# Side-chain replacements in a minibinder against a Caballeronia sordidicola mobile element protein

The starting design was a helical minibinder of 63 residues, modelled with its second and third helices against a mobile element protein from Caballeronia sordidicola. The target sequence may represent one domain of that protein. All structures and binding effects described here were computed, not measured.

Target sequence: MSGTHITDRQVHLYMTKRKDHTQEVAAAKAGMSVRTARRVPGLNRAAIHDLATGRFIDEKVAVLIAGPCGTGKSHLAHALGHAAARQGHDVLFSTQSHLLASLRSAAAVGTYDRRFQYLAKLPLLIIDDFGLKPLRSPDDEDFHDLIAERYERAATILTSNLLRGAPRNRFNAGYIFMRGPFRRGPPVLQV

Starting binder sequence: MDEIEKIVKKVIKKYEKDKKVKVSNLSSEGRAEAFVLLLQYLIKKGYDPKKTFLALLRVFLKL

Folding the sequences together gives this model.
Amino acid sequence: MSGTHITDRQVHLYMTKRKDHTQEVAAAKAGMSVRTARRVPGLNRAAIHDLATGRFIDEKVAVLIAGPCGTGKSHLAHALGHAAARQGHDVLFSTQSHLLASLRSAAAVGTYDRRFQYLAKLPLLIIDDFGLKPLRSPDDEDFHDLIAERYERAATILTSNLLRGAPRNRFNAGYIFMRGPFRRGPPVLQV
Amino acid sequence: MDEIEKIVKKVIKKYEKDKKVKVSNLSSEGRAEAFVLLLQYLIKKGYDPKKTFLALLRVFLKL
């Protein structure tokens, strides 16, 4: 039990069960010890629970998941994407680089507007490994315009690696909601 | 739109002075950290989350 690695799937199941069960029961249902469950970050528990409902898709929320590499960001994003697909939503999971390459390819064959509108209208777009390196024109404008078009019109998840410390807290990913609750007052946002 | 972008550029320069860095010289992870911290700071100060996010994104992608 002590020192056993847990998967991102186990963490997601724990968080889902925790909303209706004690810590002990939720840990048991997720196949982890209570000691391990106590290590799951509590600061973002309400945000993770809210994301797991899928309500953010209906509310057209943009979500930034940021944390050190190896903290389960991509696995959480994939789990949310699979849950949305099971709910009947069209979902695309991609990297920033792959998205931009696909737009460039579409432009080369005269289908840019069709590809852009497809990306802009997807109920859920998950952009893994969101980088903030400078982009050359027109990639910088294309990416900005895609995100701007989707904002408050379709749900987007962006994952981003922050500066790496030792990867002791692989489940200590942070979340930023960029619509709705943040307008009513200062939310507690991670880093 | 020009006003929020001016505010974002000013706050980036303040961040650079406080941290003794240039954002343009940071790694991808360092840029992401700066982006998140500045976004949270500006939202806490009461700036519109949509305008702030998009302005920060536009400026960071060109740095």
């Amino acid at each position: 039990m002590s020192g056993t690695h847990i998967t991102d799937r186990q963490v997601h199941l724990y968080m889902t069960k925790r909303k209706d069960h004690t810590q002990e029961v939720a840990a048991a249902k997720a196949g982890m010890s209570v000691r391990t469950a106590r290590r799951v970050p509590g600061l973002n528990r309400a945000a993770i629970h809210d994301l797991a409902t899928g309500r953010f898709i209906d509310e057209k929320v943009a979500v930034l998941i940021a944390g050190p590499c190896g903290t389960g960001k991509s696995h959480l994003a994939h789990a949310l994407g699979h849950a949305a697909a099971r709910q009947g939503h069209d979902v695309l999971f991609s990297t920033q680089s792959h998205l931009l390459a696909s737009l460039r390819s579409a432009a080369a064959v005269g289908t840019y507007d069709r590809r852009f509108q497809y990306l802009a209208k997807l109920p859920l777009l998950i952009i893994d490994d969101f980088g903030l390196k400078p982009l050359r024109s027109p990639d910088d404008e294309d990416f900005h315009d895609l995100i701007a078009e989707r904002y408050e019109r379709a749900a987007t998840i962006l994952t981003s690696n922050l500066l790496r410390g030792a990867p002791r807290n692989r489940f200590n990913a942070g979340y930023i909601f960029m619509r709705g609750p943040f307008r009513r007052g200062p939310p507690v946002l991670q880093v | 739109m020009d006003e929020i972008e001016k505010i974002v550029k000013k706050v980036i320069k303040k961040y650079e002075k406080d941290k003794k860095v240039k954002v343009s010289n940071l790694s991808s992870e360092g840029r992401a950290e700066a982006f998140v911290l500045l976004l949270q700071y500006l939202i806490k100060k009461g700036y519109d989350p949509k305008k702030t996010f998009l302005a920060l994104l536009r400026v960071f992608l060109k740095l």

The binder's second helix lay along the target's Leu132 loop and the stretch from Asn161 to Leu163. Its third helix presented Phe53, Leu54 and Leu57 to a target helix bearing Phe143, His144, Ile147 and Ala148, and binder Lys62 formed a salt bridge with target Asp140. Each variant was made from, and compared with, the best design up to that point, called the working design. All replacements were in the binder.

(1) The first variant changed glutamate 29 to valine, phenylalanine 53 to isoleucine and leucine 61 to serine. Glu29 had rested on target Asn161 to Leu163, Phe53 on target Ile147, Tyr151 and Met178, and Leu61 on target Leu135 and Asp140. Predicted affinity decreased sharply, and the binder could not be placed reliably. Shrinking two hydrophobic side chains may have removed essential packing, but no single replacement could be blamed.

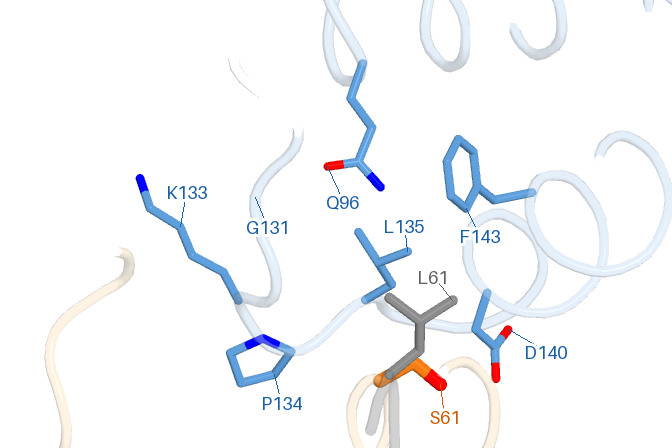
Leucine 61 to serine near target Leu135, Asp140 and Phe143, with the old side chain gray, the new one orange and target residues blue. These views use one predicted model apiece and draw its polar contacts as dashes; the text counts only contacts that most of the models share.

(2) Glutamate 29 to glutamine was combined with arginine 31 to tyrosine and phenylalanine 53 to tyrosine. Glu29 and Phe53 had the partners just described, while Arg31 lay along target Leu132 to Pro134 and hydrogen-bonded to the Leu132 backbone. Predicted binding was much weaker, with no dependable pose. Tyrosine may have been unable to reproduce the arginine's hydrogen bond, or the added hydroxyl at position 53 may have fitted poorly.

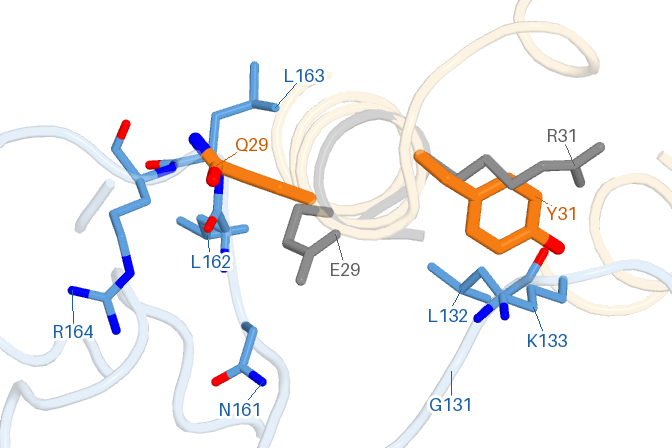
Glutamate 29 to glutamine and arginine 31 to tyrosine, laid onto the earlier design's pose, near target Leu132, Lys133 and Asn161 to Leu163.

(3) Serine 28, which only grazed target Gly131 and Leu132, was changed to asparagine. Predicted affinity was essentially unchanged, and the starting design was retained. Asn28 reached target Lys133, while binder Arg58 lost its hydrogen bond to target His144. Either small polar residue appeared acceptable beside this loop.

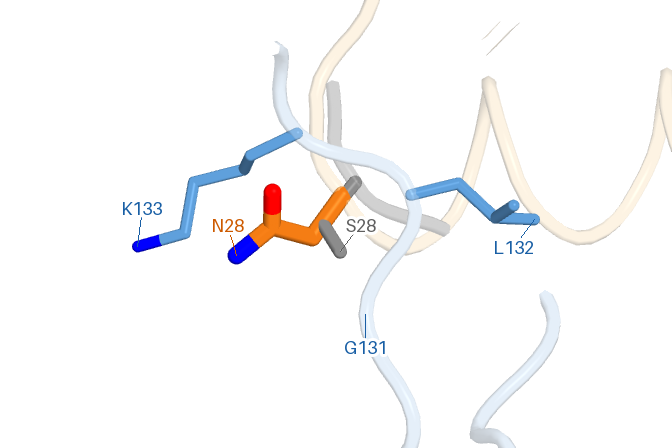
Serine 28 to asparagine beside target Gly131, Leu132 and Lys133.

(4) Serine 28 to asparagine was next joined by glutamate 5 to aspartate and glutamine 40 to asparagine. Glu5, in the first helix, had no persistent target contact, and Gln40 lay against target Ile176 and Leu189. The variant was predicted to bind about as tightly as before and was not adopted. Asn28 again met target Lys133, Asp5 and Asn40 held no lasting contacts, and binder Leu54 lost its backbone hydrogen bond to target His144. The packing of Gln40 therefore seemed dispensable.

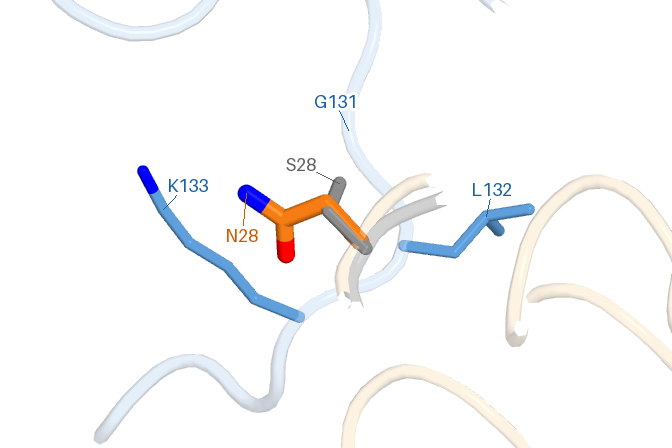
Serine 28 to asparagine in variant 4, with target Gly131 to Lys133.

(5) This variant changed leucine 37 to methionine and leucine 57 to asparagine. Leu37 had no regular partner, whereas Leu57 sat among target Phe130, Phe143, His144 and Ile147. Predicted affinity fell steeply, and no convincing complex emerged. A polar amide in that largely hydrophobic pocket was the likelier cause, although it was not tested alone.

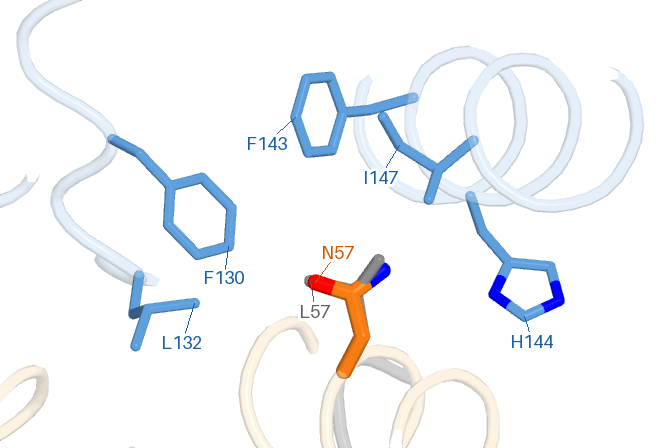
Leucine 57 to asparagine among target Phe130, Phe143, His144 and Ile147.

(6) Alanine 32 to valine was paired with leucine 63 to methionine. Ala32 had only brushed target Leu132 and Ser160 to Leu162, and the terminal Leu63 had brushed target Pro134. Predicted affinity increased, and this variant became the working design. Val32 packed against target Leu132, Ser160 and Leu162, and binder residues 33, 36 and 37 gained contact with target Phe171. Met63 remained peripheral, so the benefit plausibly came from valine filling space that alanine had left, though the two replacements were not separated.

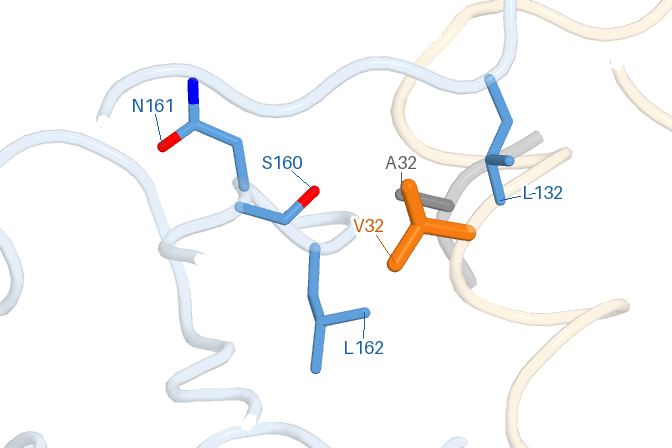
Alanine 32 to valine against target Leu132, Ser160, Asn161 and Leu162.

(7) Phenylalanine 60, which rested on target Leu132, was changed to glutamate. The variant was predicted to bind more weakly. Glu60 still touched Leu132, and binder Ser28 gained a hydrogen bond to that residue's backbone, but other contacts with target Lys133 and Phe171 lapsed. A carboxylate was probably a poor substitute for an aromatic ring as cover for a leucine.

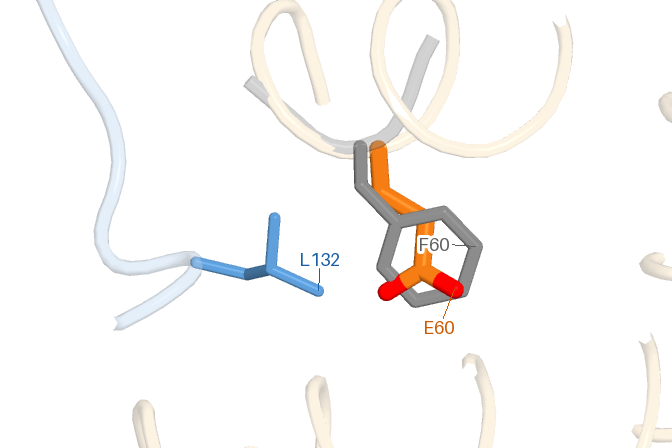
Phenylalanine 60 to glutamate beside target Leu132.

(8) Valine 36, then lying against target Phe171 and Tyr175, was changed to tyrosine. Predicted binding stayed about the same, and valine was kept. Tyr36 gave up those contacts and only skimmed target Phe177, which suggested that the larger ring was accommodated without finding useful packing.

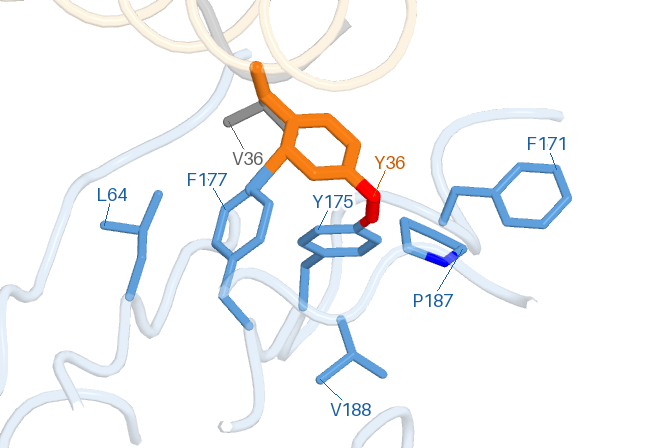
Valine 36 to tyrosine near target Phe171, Tyr175 and Phe177.

(9) Leucine 37 to isoleucine was made together with leucine 54 to phenylalanine. Leu37 now touched target Phe171, and Leu54 packed on target Ile147 and Ala148, with a backbone hydrogen bond to His144. A large decrease in predicted affinity followed. Ile37 met target Asn169, and Phe54 extended to target Tyr151, while binder Phe53 lost Tyr151 and binder Leu57 lost Ile147. The new ring may have crowded its neighbours, although this variant could not exclude an effect of Ile37.

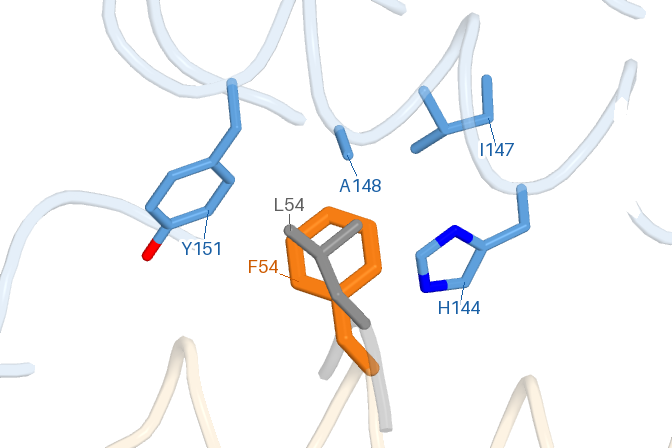
Leucine 54 to phenylalanine against target His144, Ile147, Ala148 and Tyr151.

(10) Phenylalanine 35, another partner of target Leu132, was changed to tyrosine. Predicted binding was weaker. Tyr35 still packed on Leu132, so the contacts did not explain the loss. One possibility was the cost of placing a hydroxyl in nonpolar surroundings.

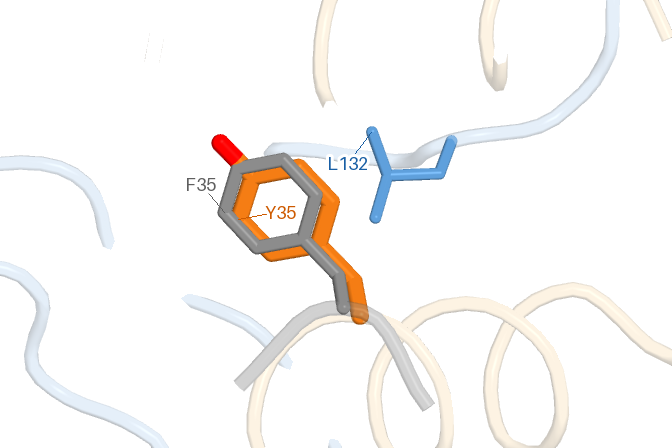
Phenylalanine 35 to tyrosine beside target Leu132.

(11) Glutamate 29, lying across target Asn161, Leu162 and Leu163, was changed to alanine. There was no appreciable change in predicted affinity, and the working design stood. Ala29 kept contact with both leucines, suggesting that neither the charge nor the reach to Asn161 mattered much.

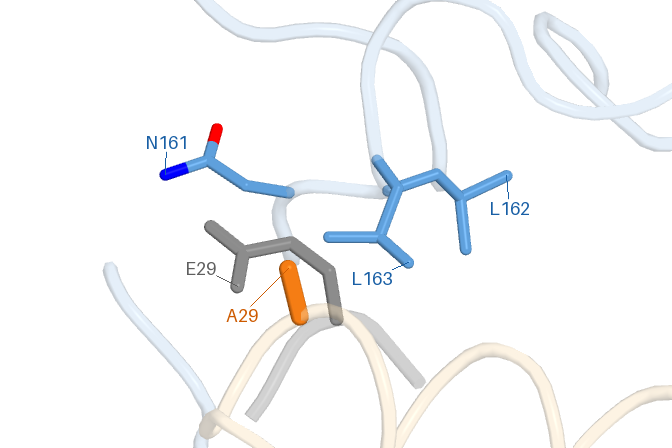
Glutamate 29 to alanine beside target Asn161, Leu162 and Leu163.

(12) Leucine 54, the partner of target Ile147 and Ala148, was changed to phenylalanine on its own. This variant was predicted to bind far more weakly. Phe54 touched target His144, Ile147, Ala148 and Tyr151, but its backbone hydrogen bond was gone, and binder Phe53 lost both Ile147 and Tyr151. This replacement was thus sufficient to account for variant 9. The ring probably took up room needed for the two helices to sit closely together.

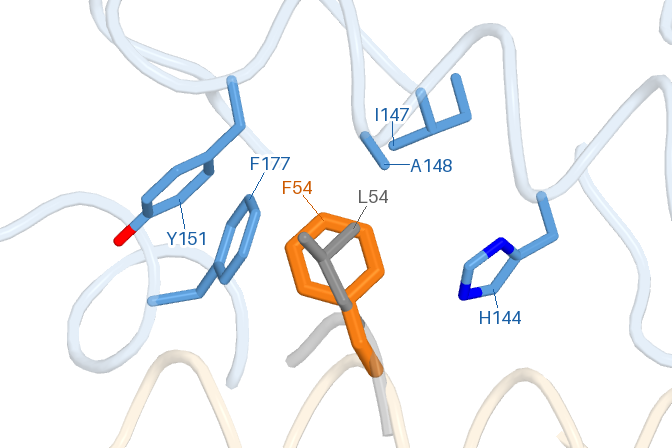
Leucine 54 to phenylalanine alone, with target His144, Ile147, Ala148, Tyr151 and Phe177.

(13) Three replacements were combined: glutamine 40 to asparagine, leucine 57 to methionine and leucine 61 to lysine. Gln40 was by now only lightly engaged, Leu57 packed on target Phe130, His144 and Ile147, and Leu61 on target Leu135 and Phe143. Predicted affinity decreased greatly. Asn40 grazed target Ile176, and Met57 stayed in the pocket. Lys61 kept the main-chain hydrogen bond to target Leu135 and added a bond to the Gly131 backbone, but binder Val32 and Leu54 each lost an interaction. A charge among hydrophobic residues may have cost more than the new bond returned, though Met57 could also have contributed.

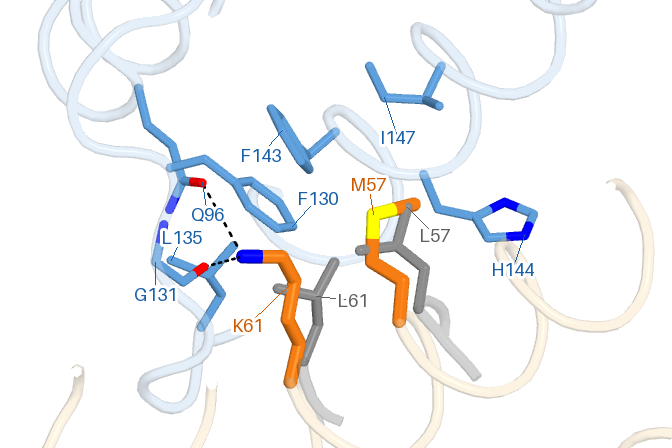
Leucine 61 to lysine and leucine 57 to methionine near target Phe130, Gly131, Leu135, Phe143 and Ile147.

(14) Glutamine 40 to methionine was paired with lysine 62 to aspartate. Gln40 skirted target Phe171, Tyr175 and Val188, while Lys62 formed salt bridges with target Asp140 and Glu141. The result was weaker predicted binding. Met40 packed on target Ile176, but Asp62 placed a negative charge close to Asp140. Exchanging attraction for repulsion was the probable cause, although it was not isolated.

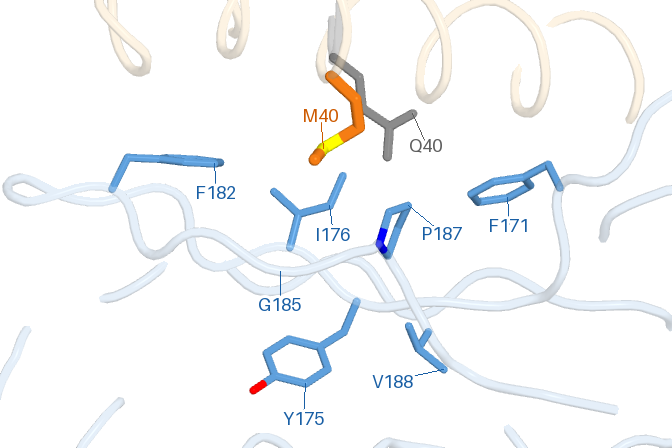
Glutamine 40 to methionine near target Phe171, Tyr175, Ile176 and Val188.

(15) Valine 36, still against target Phe171 and Tyr175, was changed to isoleucine. The variant was predicted to bind more tightly and became the working design. Ile36 packed on the target strand residues Leu64 and Val188, while binder Glu33 and Leu37 also left Phe171. One extra carbon on a branched side chain apparently reached a hydrophobic surface that neither valine nor the flat tyrosine ring had used well.

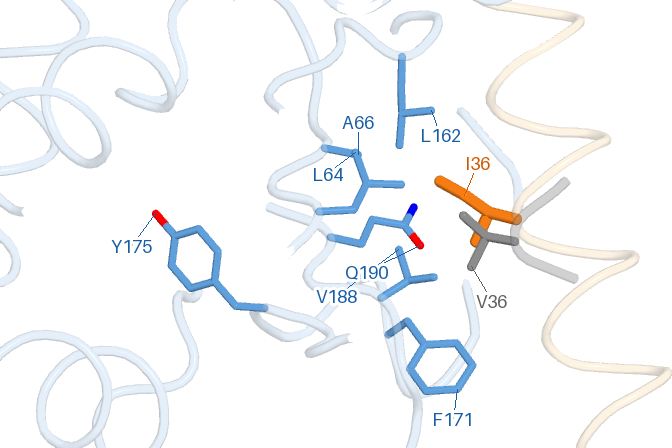
Valine 36 to isoleucine near target Leu64, Phe171, Tyr175 and Val188.

(16) This variant changed lysine 19 to asparagine, serine 28 to asparagine and glutamine 40 to aspartate. Lys19 had no sustained target contact, Ser28 now lay against target Lys133, and Gln40 just reached target Val188. Predicted binding was stronger, and all three replacements entered the working design. Asn19 stayed off the interface, Asn28 packed on target Gly131 and hydrogen-bonded to the Leu132 backbone, and Asp40 packed on Val188. Binder Phe35, Ile36 and Leu39 gained target Leu64, Tyr175 and Phe177, respectively, while Phe53 lost target Ile147. The second helix may have seated more closely, but Asn28 had brought no gain earlier, so credit belonged to the combination in this background.

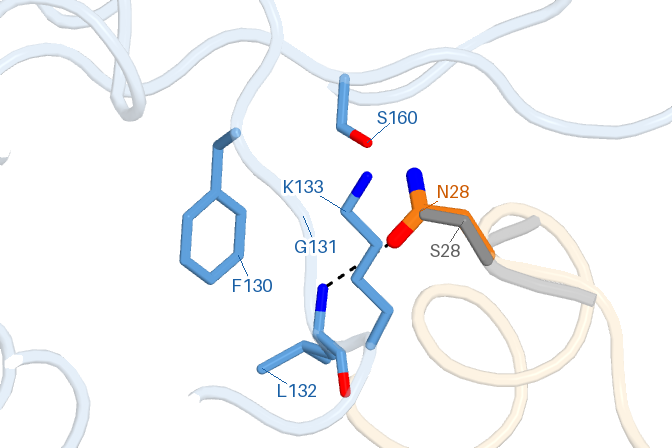
Serine 28 to asparagine with target Phe130 to Lys133 and Ser160.

(17) Glutamate 33 to serine was combined with methionine 63 to glutamate. Both old residues were marginal, Glu33 near target Leu162 and Ala166, and Met63 near target Pro134. Predicted affinity decreased. The new residues were equally marginal, yet the contacts just gained by binder Phe35, Ile36 and Leu39 disappeared as others formed. An indirect shift of the second helix was possible, but the local contacts gave no clear reason.

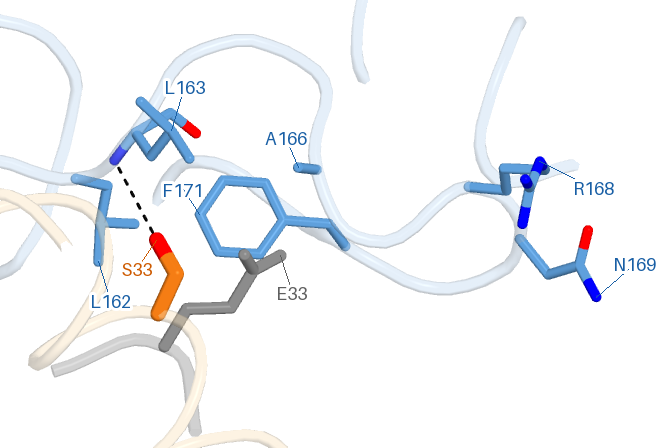
Glutamate 33 to serine near target Leu162, Leu163 and Ala166.

(18) Arginine 31 to leucine, glutamate 33 to arginine and lysine 62 to arginine were made together. Arg31 hydrogen-bonded to the target Leu132 backbone, Glu33 lay at the interface edge, and Lys62 paired with target Asp140 and Glu141. Predicted binding was far weaker. Leu31 still packed on target Leu132 and Lys133 but lacked the hydrogen bond, Arg33 reached target Phe171, and Arg62 preserved the salt bridges. Binder Phe35 lost target Leu64, and Asp40 lost target Val188. Removing Arg31 was a plausible cause, consistent with variant 2, but neither variant isolated it.

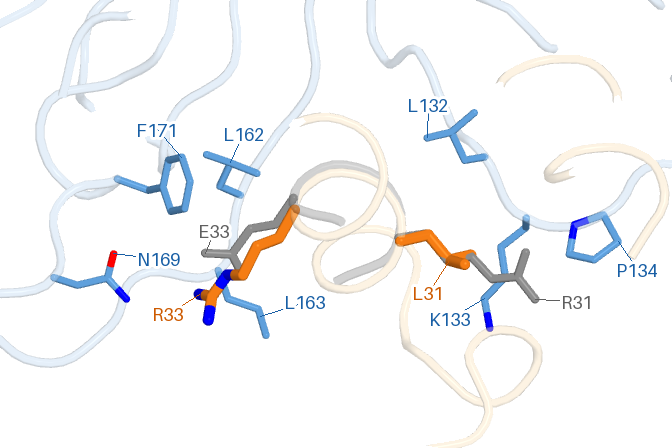
Glutamate 33 to arginine and arginine 31 to leucine near target Leu132, Lys133, Leu162 and Phe171.

The best design overall was variant 16, which was predicted to bind much more tightly than the starting design, with a confidently modelled interface. It carried Asn19, Asn28, Val32, Ile36, Asp40 and Met63.

Final binder sequence: MDEIEKIVKKVIKKYEKDNKVKVSNLSNEGRVEAFILLLDYLIKKGYDPKKTFLALLRVFLKM

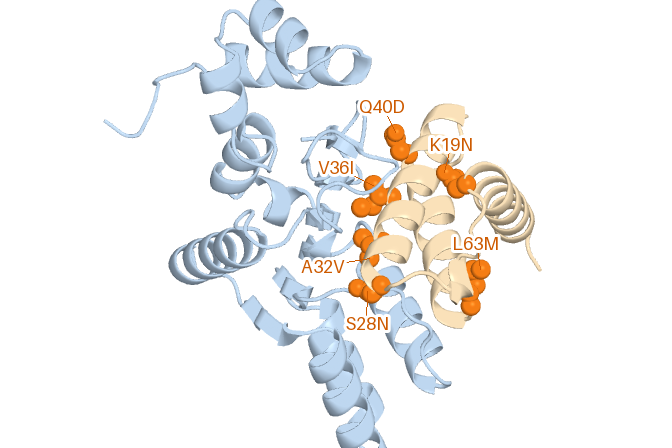
The final complex, with the target pale blue, the binder pale orange and side chains differing from the start as orange spheres.

The predictions favored a binder that covered two adjoining hydrophobic surfaces with side chains of closely matched size. On the second helix, they favored valine at position 32 against target Leu132 and Leu162, and isoleucine at 36 against target Leu64. On the third, Phe53, Leu54, Leu57 and Leu61 carried the interface from target Tyr151 to Phe130 and Leu135, although only position 54 among these was tested alone. Target Leu132 was best covered by phenylalanines at binder positions 35 and 60.

Around this core, the predictions favored Arg31 and, in the final combination, Asn28 as hydrogen-bond partners for the target Leu132 backbone, with a positive residue at 62 facing target Asp140 and Glu141. Binder position 29 tolerated alanine, and contact with target Phe171 was dispensable. The clearest things to avoid were phenylalanine at 54, tyrosine at 35 and glutamate at 60. Combined replacements also argued, less directly, against polar side chains at 57 or 61, an acid at 62 and removal of Arg31.